# Reading an antibody interface, one mutation at a time

The target was a GST N-terminal domain-containing protein from the Parcubacteria group, possibly just one domain of it.

Target sequence: MDYKLILYVKTDCPYCEKVRARAGELNITLEERNIAQMEYLDELMERGGKRQVPFLLDEERGVSMYESDDIIQYLEGRTSK

Starting antibody Fv: VH: QVQLVQSGAEVKKPGSSVKVSCKASGGSISPGALSWVRQAPGQGLEWMGWISLVLDKTNYAQKFQGRVIITADESSNTAYMELNSLKSEDTAVYYCAKAEILFFISSGRIRLTPFSIWGQGTMVTVSS VL: DIVLTQTPLSLPVSLGDQASISCRSSQSVLDSDGNIFFHWYLQKPGQSPKLLIYKVSKRASGVPDRFSGSGSGTDFTLKISRVEAEDLGVYFCSQAEPDGAVTFGAGTKLELK

Folding the sequences together gives this model.
């Protein structure tokens, strides 16, 4: 069972799409939060400190990160055998 | 909400070691990072290091490198800080505290969020 | 290695006074995006530190609005608009570093005259 993974994104974001596509390949569900909504921009600034997307928040494990390649590596590590 | 409960006060001789425990209740010890911070009598706060079970990583302040060992045991929900080769200057209250982690895997850069959960502190007295 | 210098180290006040505490970082922590991990803690006598202000200016849960934080670059300030008895104690500034280390200032003791 997937637990909540949050991905902060914006419209027309190629790096966000790269993460989304890889998560789909891994059967990982991401809750996307578009920072066009001020509430989600505020959350991004609170948790990450930079206005930059994509940004992954894994609340259950207490870990967050920027950079699409880092996020992808993290997601791949969650599915390791 | 997670609470951190630490082991009791200790009196130690110079040259010996101390191992302080920090048990989580109401939640897991595993998320984020668990830090140890000490405070000598009448002095400020001094960060010693942290452990993250999620990242399988420890990080020690340069001052304590080689003398401090921070461990955690998920099955007992308890973290430990061992400080070796004790000196009178190591007399302090030792706190455990939890934070979340902002992590950059490719560069290895890590930032801790602020410490929102603290243990009650453990007094360690080093005297002859 | 970042050093945080707090001034004053002792701040005697009367209840109802305004109070201002400064913290200066030895290096600019402002990146190109203007984001920093700079915080304030309050430690009352016999207690563990508690988070008061995070990310320069955001109040932690339950912190009254008489507390405000500000600053940029290397200079940061904590203000209390009207000091109450429950505000007495030692205030520490703190900074999270990119290498995973955490630095604290030496503390400012807010105490009655």

The site comprised a strand from Gly62 to Tyr66, the preceding loop, a helix bearing Asp70 and Tyr74, and a helix end and loop from Met45 to Lys50. Antibody residues are marked VH or VL and numbered sequentially along each chain; unmarked residues belong to the target. All structures and binding outcomes here were predicted by a model, not measured.

## 1. VH p.Phe103Leu

VH Phe103, in CDR-H3, rested against Val63 and shared a backbone hydrogen bond with Ser64. With leucine, computed binding went up sharply, and this design became the parent, the base for further mutations. Leucine kept both contacts and added Met65 and Tyr74, suggesting that a branched aliphatic group fitted this hydrophobic patch better than a flat ring.

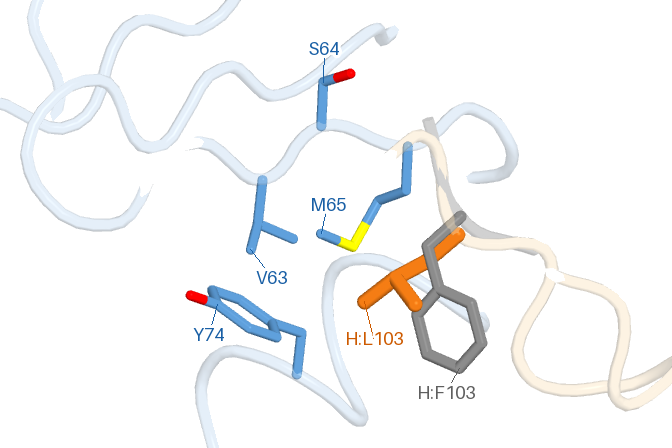
VH p.Phe103Leu, with the old side chain gray, the new one orange, and target Val63, Ser64, Met65 and Tyr74 blue. Throughout, dashed lines are the polar contacts of just the one model drawn; the text goes by what most predictions agree on, which may be fewer bonds.

## 2. VH p.Glu100Trp

In CDR-H3, VH Glu100 formed a salt bridge with Arg47 and touched Gly62. Tryptophan left computed binding about level, so the parent stayed. The ring lay against Leu57, Glu59 and Gly62, and this packing may have offset the lost charge pair.

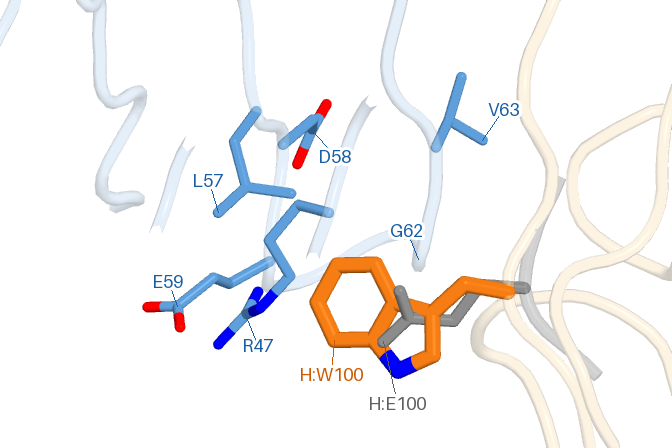
VH p.Glu100Trp beside Arg47, Leu57, Glu59 and Gly62.

## 3. VH p.Leu103Arg

VH Leu103 contacted Val63, Met65 and Tyr74 while bonding to the Ser64 backbone. Computed binding went down steeply with arginine, which was discarded. No reliable pose emerged, but forcing a long, charged side chain into a hydrophobic patch was a plausible cause.

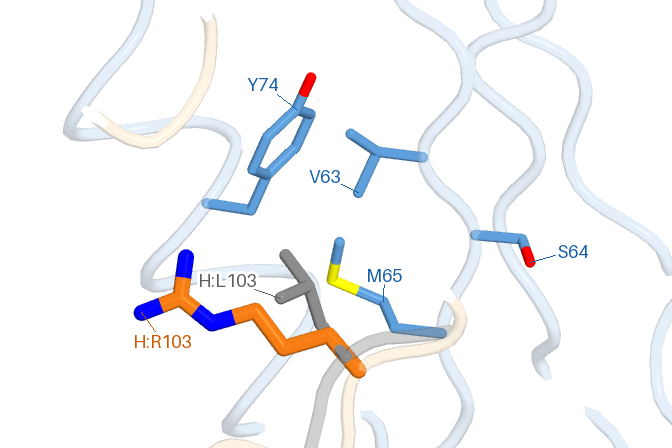
VH p.Leu103Arg with Val63, Ser64, Met65 and Tyr74.

## 4. VL p.Asn35Leu

VL Asn35, in CDR-L1, had no consistent target contact in the parent. Leucine sent computed binding up by a large margin and was carried forward. It settled against Gly49 and Lys50, where exposed backbone and lysine's hydrocarbon stem probably suited a nonpolar partner.

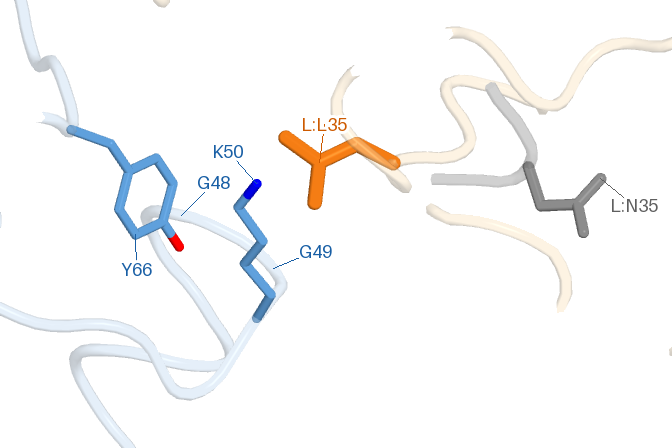
VL p.Asn35Leu near Gly49 and Lys50, with the earlier binder overlaid on the new pose.

## 5. VH p.Leu103Asp

In this parent, VH Leu103 touched Val63 and Met65 and bonded to Ser64. Aspartate drove computed binding far down and was rejected. The backbone bond survived, but both packing contacts vanished, presumably because a short carboxylate covers little hydrophobic surface and is costly to strip of water.

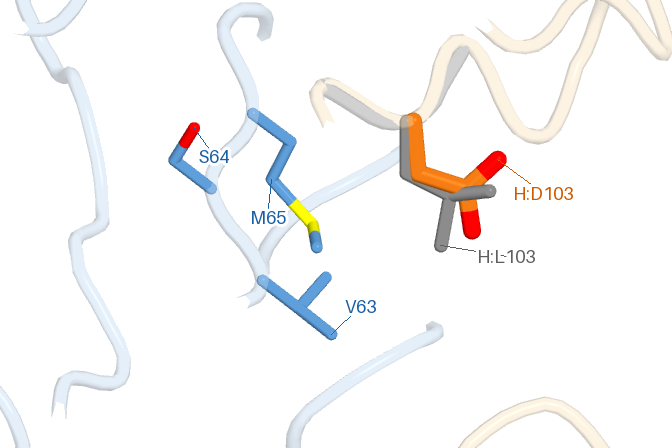
VH p.Leu103Asp beside Val63, Ser64 and Met65.

## 6. VH p.Val54His

VH Val54, in CDR-H2, leaned on Arg61. Computed binding went down with histidine, so valine remained. Histidine touched and hydrogen-bonded to both Arg61 and Tyr74, gains that did not explain the decline. New hydrogen bonds do not necessarily repay those given up to water.

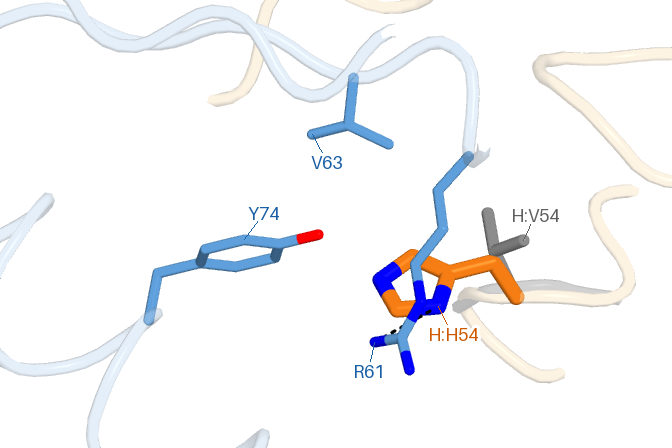
VH p.Val54His with Arg61, Val63 and Tyr74.

## 7. VH p.Leu103Ser

Serine replaced VH Leu103, which lay against Val63 and Met65 and paired with Ser64. Computed binding went down heavily, and the parent kept leucine. Only the backbone bond remained at this position, and several contacts elsewhere disappeared. Since serine is neutral, lost hydrophobic packing seemed costly even without an added charge.

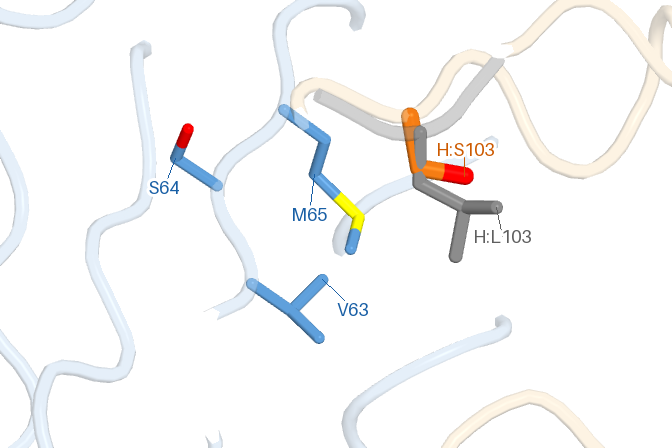
VH p.Leu103Ser beside Val63, Ser64 and Met65.

## 8. VL p.Lys55Ser

VL Lys55, in CDR-L2, hydrogen-bonded to the Glu46 backbone. With serine, computed binding held roughly steady, and the parent was unchanged. Serine made no lasting contact, while VH Leu102 gained one with Tyr66. The lysine's bond was apparently minor or readily compensated.

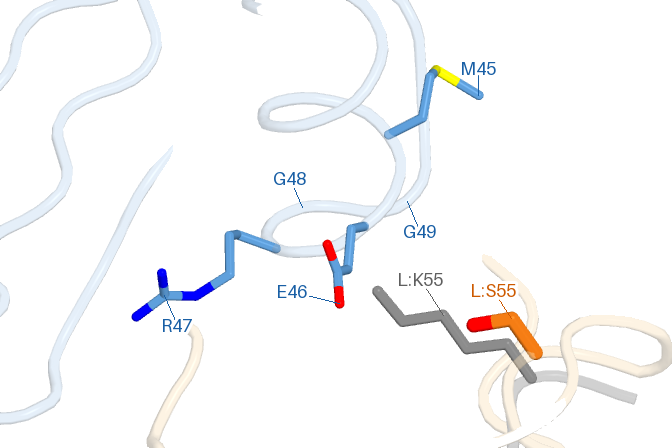
VL p.Lys55Ser near the stretch from Met45 to Gly49.

## 9. VH p.Ile101Thr

VH Ile101, in CDR-H3, paired its backbone with those of Gly62 and Ser64. Threonine brought computed binding down and was not kept. The pose shifted: threonine touched Gly62 and Val63, while the backbone bonds passed to VH Leu102, which left Phe55. VH Glu100 also lost its salt bridge. The pairing appeared to have slipped by one residue, displacing neighboring side chains.

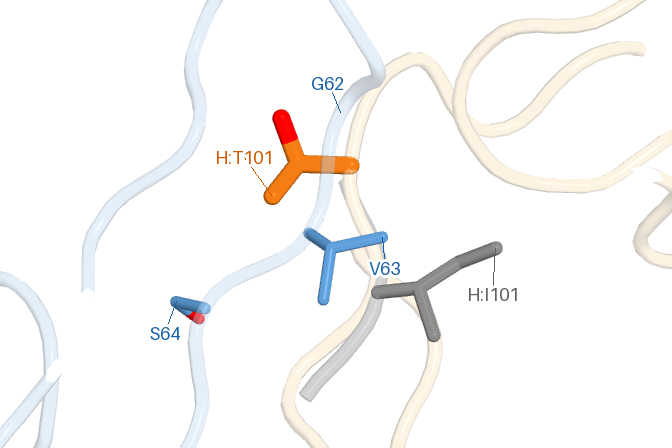
VH p.Ile101Thr along Gly62, Val63 and Ser64.

## 10. VH p.Pro31Lys + VH p.Gly32Leu + VH p.Val54Ile

In CDR-H1, VH Pro31 touched Glu60 and Arg61, and VH Gly32 bonded to the Arg61 backbone. VH Val54 also touched Arg61. Together, the mutations took computed binding far down, and none was retained. The antibody could not be placed with confidence. Crowding or charge repulsion near Arg61 was possible, but no single mutation could be blamed.

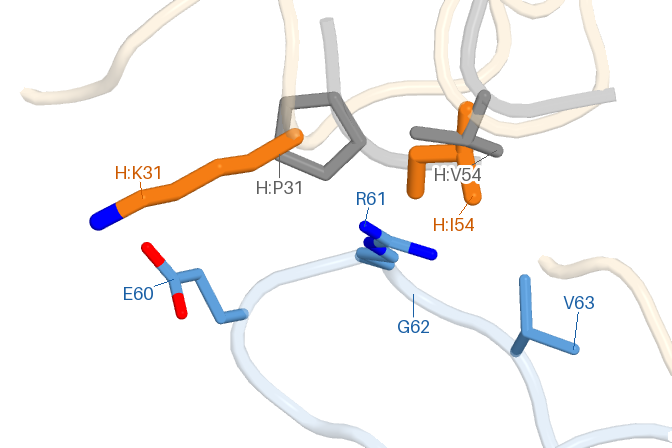
VH p.Pro31Lys and VH p.Val54Ile near Glu60 to Val63, with the variant overlaid on the parent's pose.

## 11. VH p.Pro31Val + VH p.Val54Ala + VH p.Ser106Arg

VH Pro31 met Glu60 and Arg61, VH Val54 met Arg61, and VH Ser106, in CDR-H3, hydrogen-bonded to Asp70 through backbone and side chain. Computed binding went up, and all three mutations entered the parent.

VH Arg106 kept the backbone bond and formed salt bridges with Asp69 and Asp70. VH Ala54 still touched Arg61, whereas VH Val31 only grazed Glu59 through Gly62. Charge pairing with the acidic helix may have helped, although the three effects were never separated.

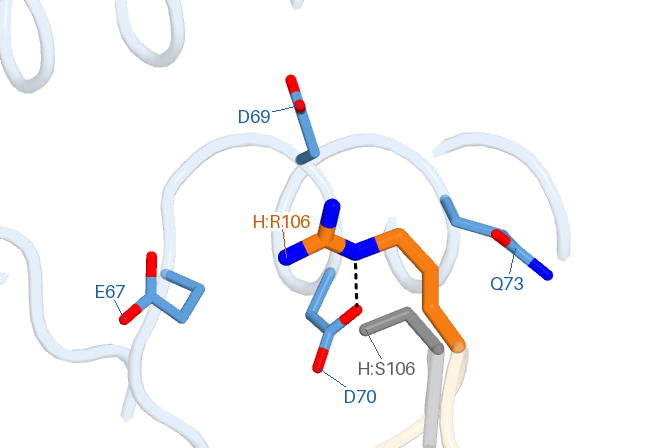
VH p.Ser106Arg with Glu67, Asp69, Asp70 and Gln73.

## 12. VH p.Ser30Glu + VH p.Gly32Thr + VL p.Asp33Trp

In CDR-H1, VH Ser30 brushed Arg61 and VH Gly32 bonded to its backbone. VL Asp33, in CDR-L1, made a backbone hydrogen bond to Lys50. Computed binding went down markedly, leaving the parent in place.

VH Glu30 gained a salt bridge with Arg61, and VL Trp33 kept its bond while spreading over Lys50, Gln52, Tyr66 and Glu67. VH Thr32, however, lost the backbone bond. That loss might have outweighed the gains, though it was not tested alone.

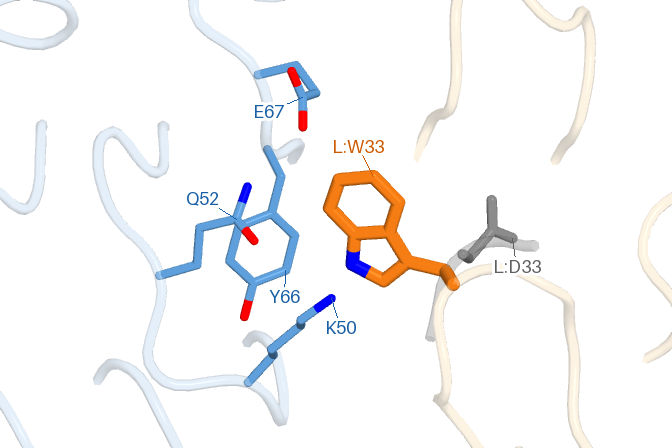
VL p.Asp33Trp among Lys50, Gln52, Tyr66 and Glu67.

## 13. VL p.Tyr54Leu

The framework residue VL Tyr54 lay against Glu46 and hydrogen-bonded to it. Leucine made little difference to computed binding and was not adopted. It scarcely reached Glu46, implying that this contact contributed little.

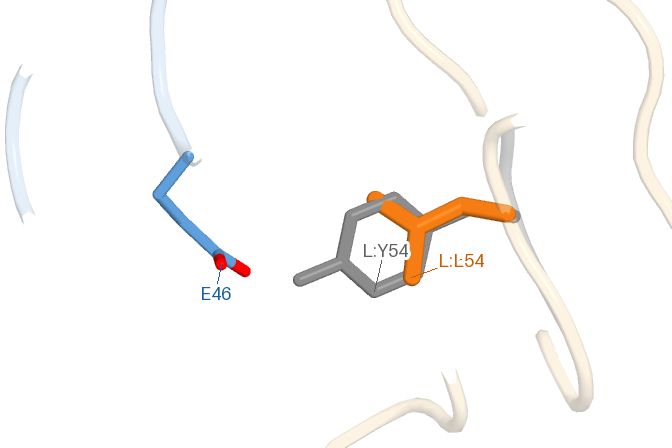
VL p.Tyr54Leu beside Glu46.

## 14. VL p.Leu35His

VL Leu35 covered Gly49 and Lys50. When histidine took its place, computed binding went down, so leucine stayed. The ring touched Lys50 and Tyr66 but no longer Gly49. As with the original asparagine, a more polar side chain seemed a poorer match for this loop.

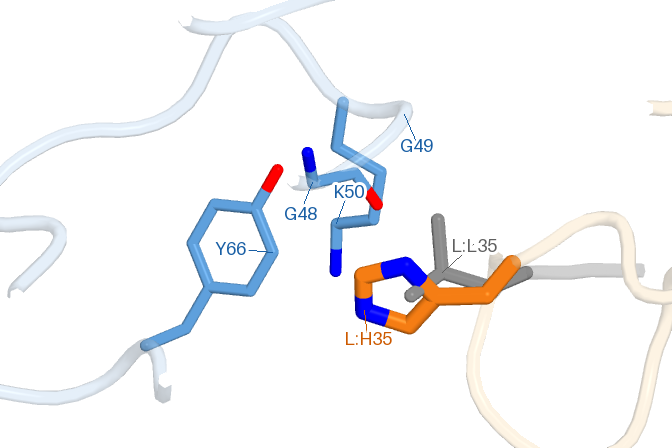
VL p.Leu35His with Gly48, Gly49, Lys50 and Tyr66.

## 15. VL p.Tyr54Arg

Arginine replaced VL Tyr54, the packing and hydrogen-bonding partner of Glu46. Computed binding was essentially unchanged, and tyrosine was retained. Arginine touched Glu46 and formed a salt bridge with it. Three different chemistries thus fared alike, suggesting a tolerant position.

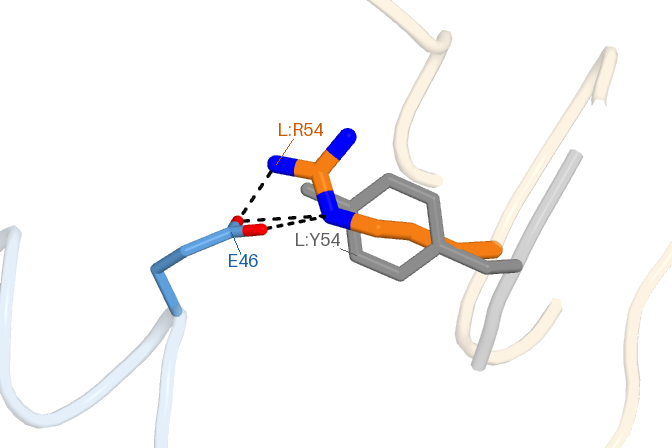
VL p.Tyr54Arg beside Glu46.

## 16. VH p.Ile101Thr

The mutation from round 9 recurred in the newer parent, where VH Ile101 still paired with Gly62 and Ser64. This time computed binding went far down, and isoleucine stayed. Again the pose moved, and VH Leu102 took over the backbone bonds and lost Phe55, while threonine touched only Gly62. The repetition supported the inference that isoleucine helped keep the strands aligned.

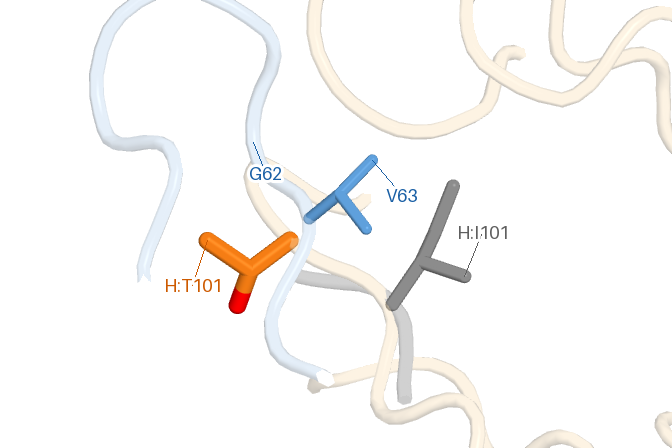
VH p.Ile101Thr near Gly62 and Val63.

## What the target wanted from a binder

The best design came from round 11, with computed binding far above the start. It carried VH p.Pro31Val + VH p.Val54Ala + VH p.Phe103Leu + VH p.Ser106Arg + VL p.Asn35Leu.

Final sequence: VH: QVQLVQSGAEVKKPGSSVKVSCKASGGSISVGALSWVRQAPGQGLEWMGWISLALDKTNYAQKFQGRVIITADESSNTAYMELNSLKSEDTAVYYCAKAEILLFIRSGRIRLTPFSIWGQGTMVTVSS VL: DIVLTQTPLSLPVSLGDQASISCRSSQSVLDSDGLIFFHWYLQKPGQSPKLLIYKVSKRASGVPDRFSGSGSGTDFTLKISRVEAEDLGVYFCSQAEPDGAVTFGAGTKLELK

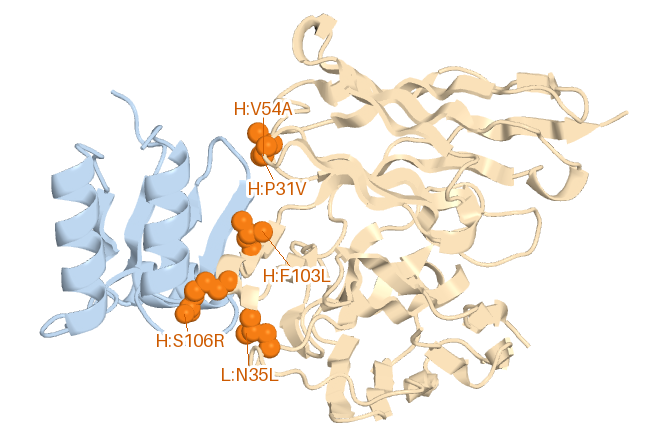
The final complex, with the target pale blue, the antibody pale orange, and side chains that differ from the start as orange spheres.

The predictions favored a CDR-H3 paired with the target strand through the backbones of VH Ile101 and VH Leu103, with VH Leu102 against Phe55 and VH Ile105 against the helix. The clearest side-chain preferences were for leucine at VH 103, over Val63, and at VL 35, over Gly49 and Lys50. Arginine at VH 106, facing Asp69 and Asp70, was favored as part of a set with VH Val31 and VH Ala54. VH 100, VL 54 and VL 55 tolerated the replacements tried.

The predictions disfavored charged or small polar residues at VH 103, threonine at VH 101, histidine at VH 54 or VL 35, and both combinations that replaced VH Gly32. Overall, they rewarded preserved backbone pairing and well-fitted nonpolar side chains more consistently than added contacts alone.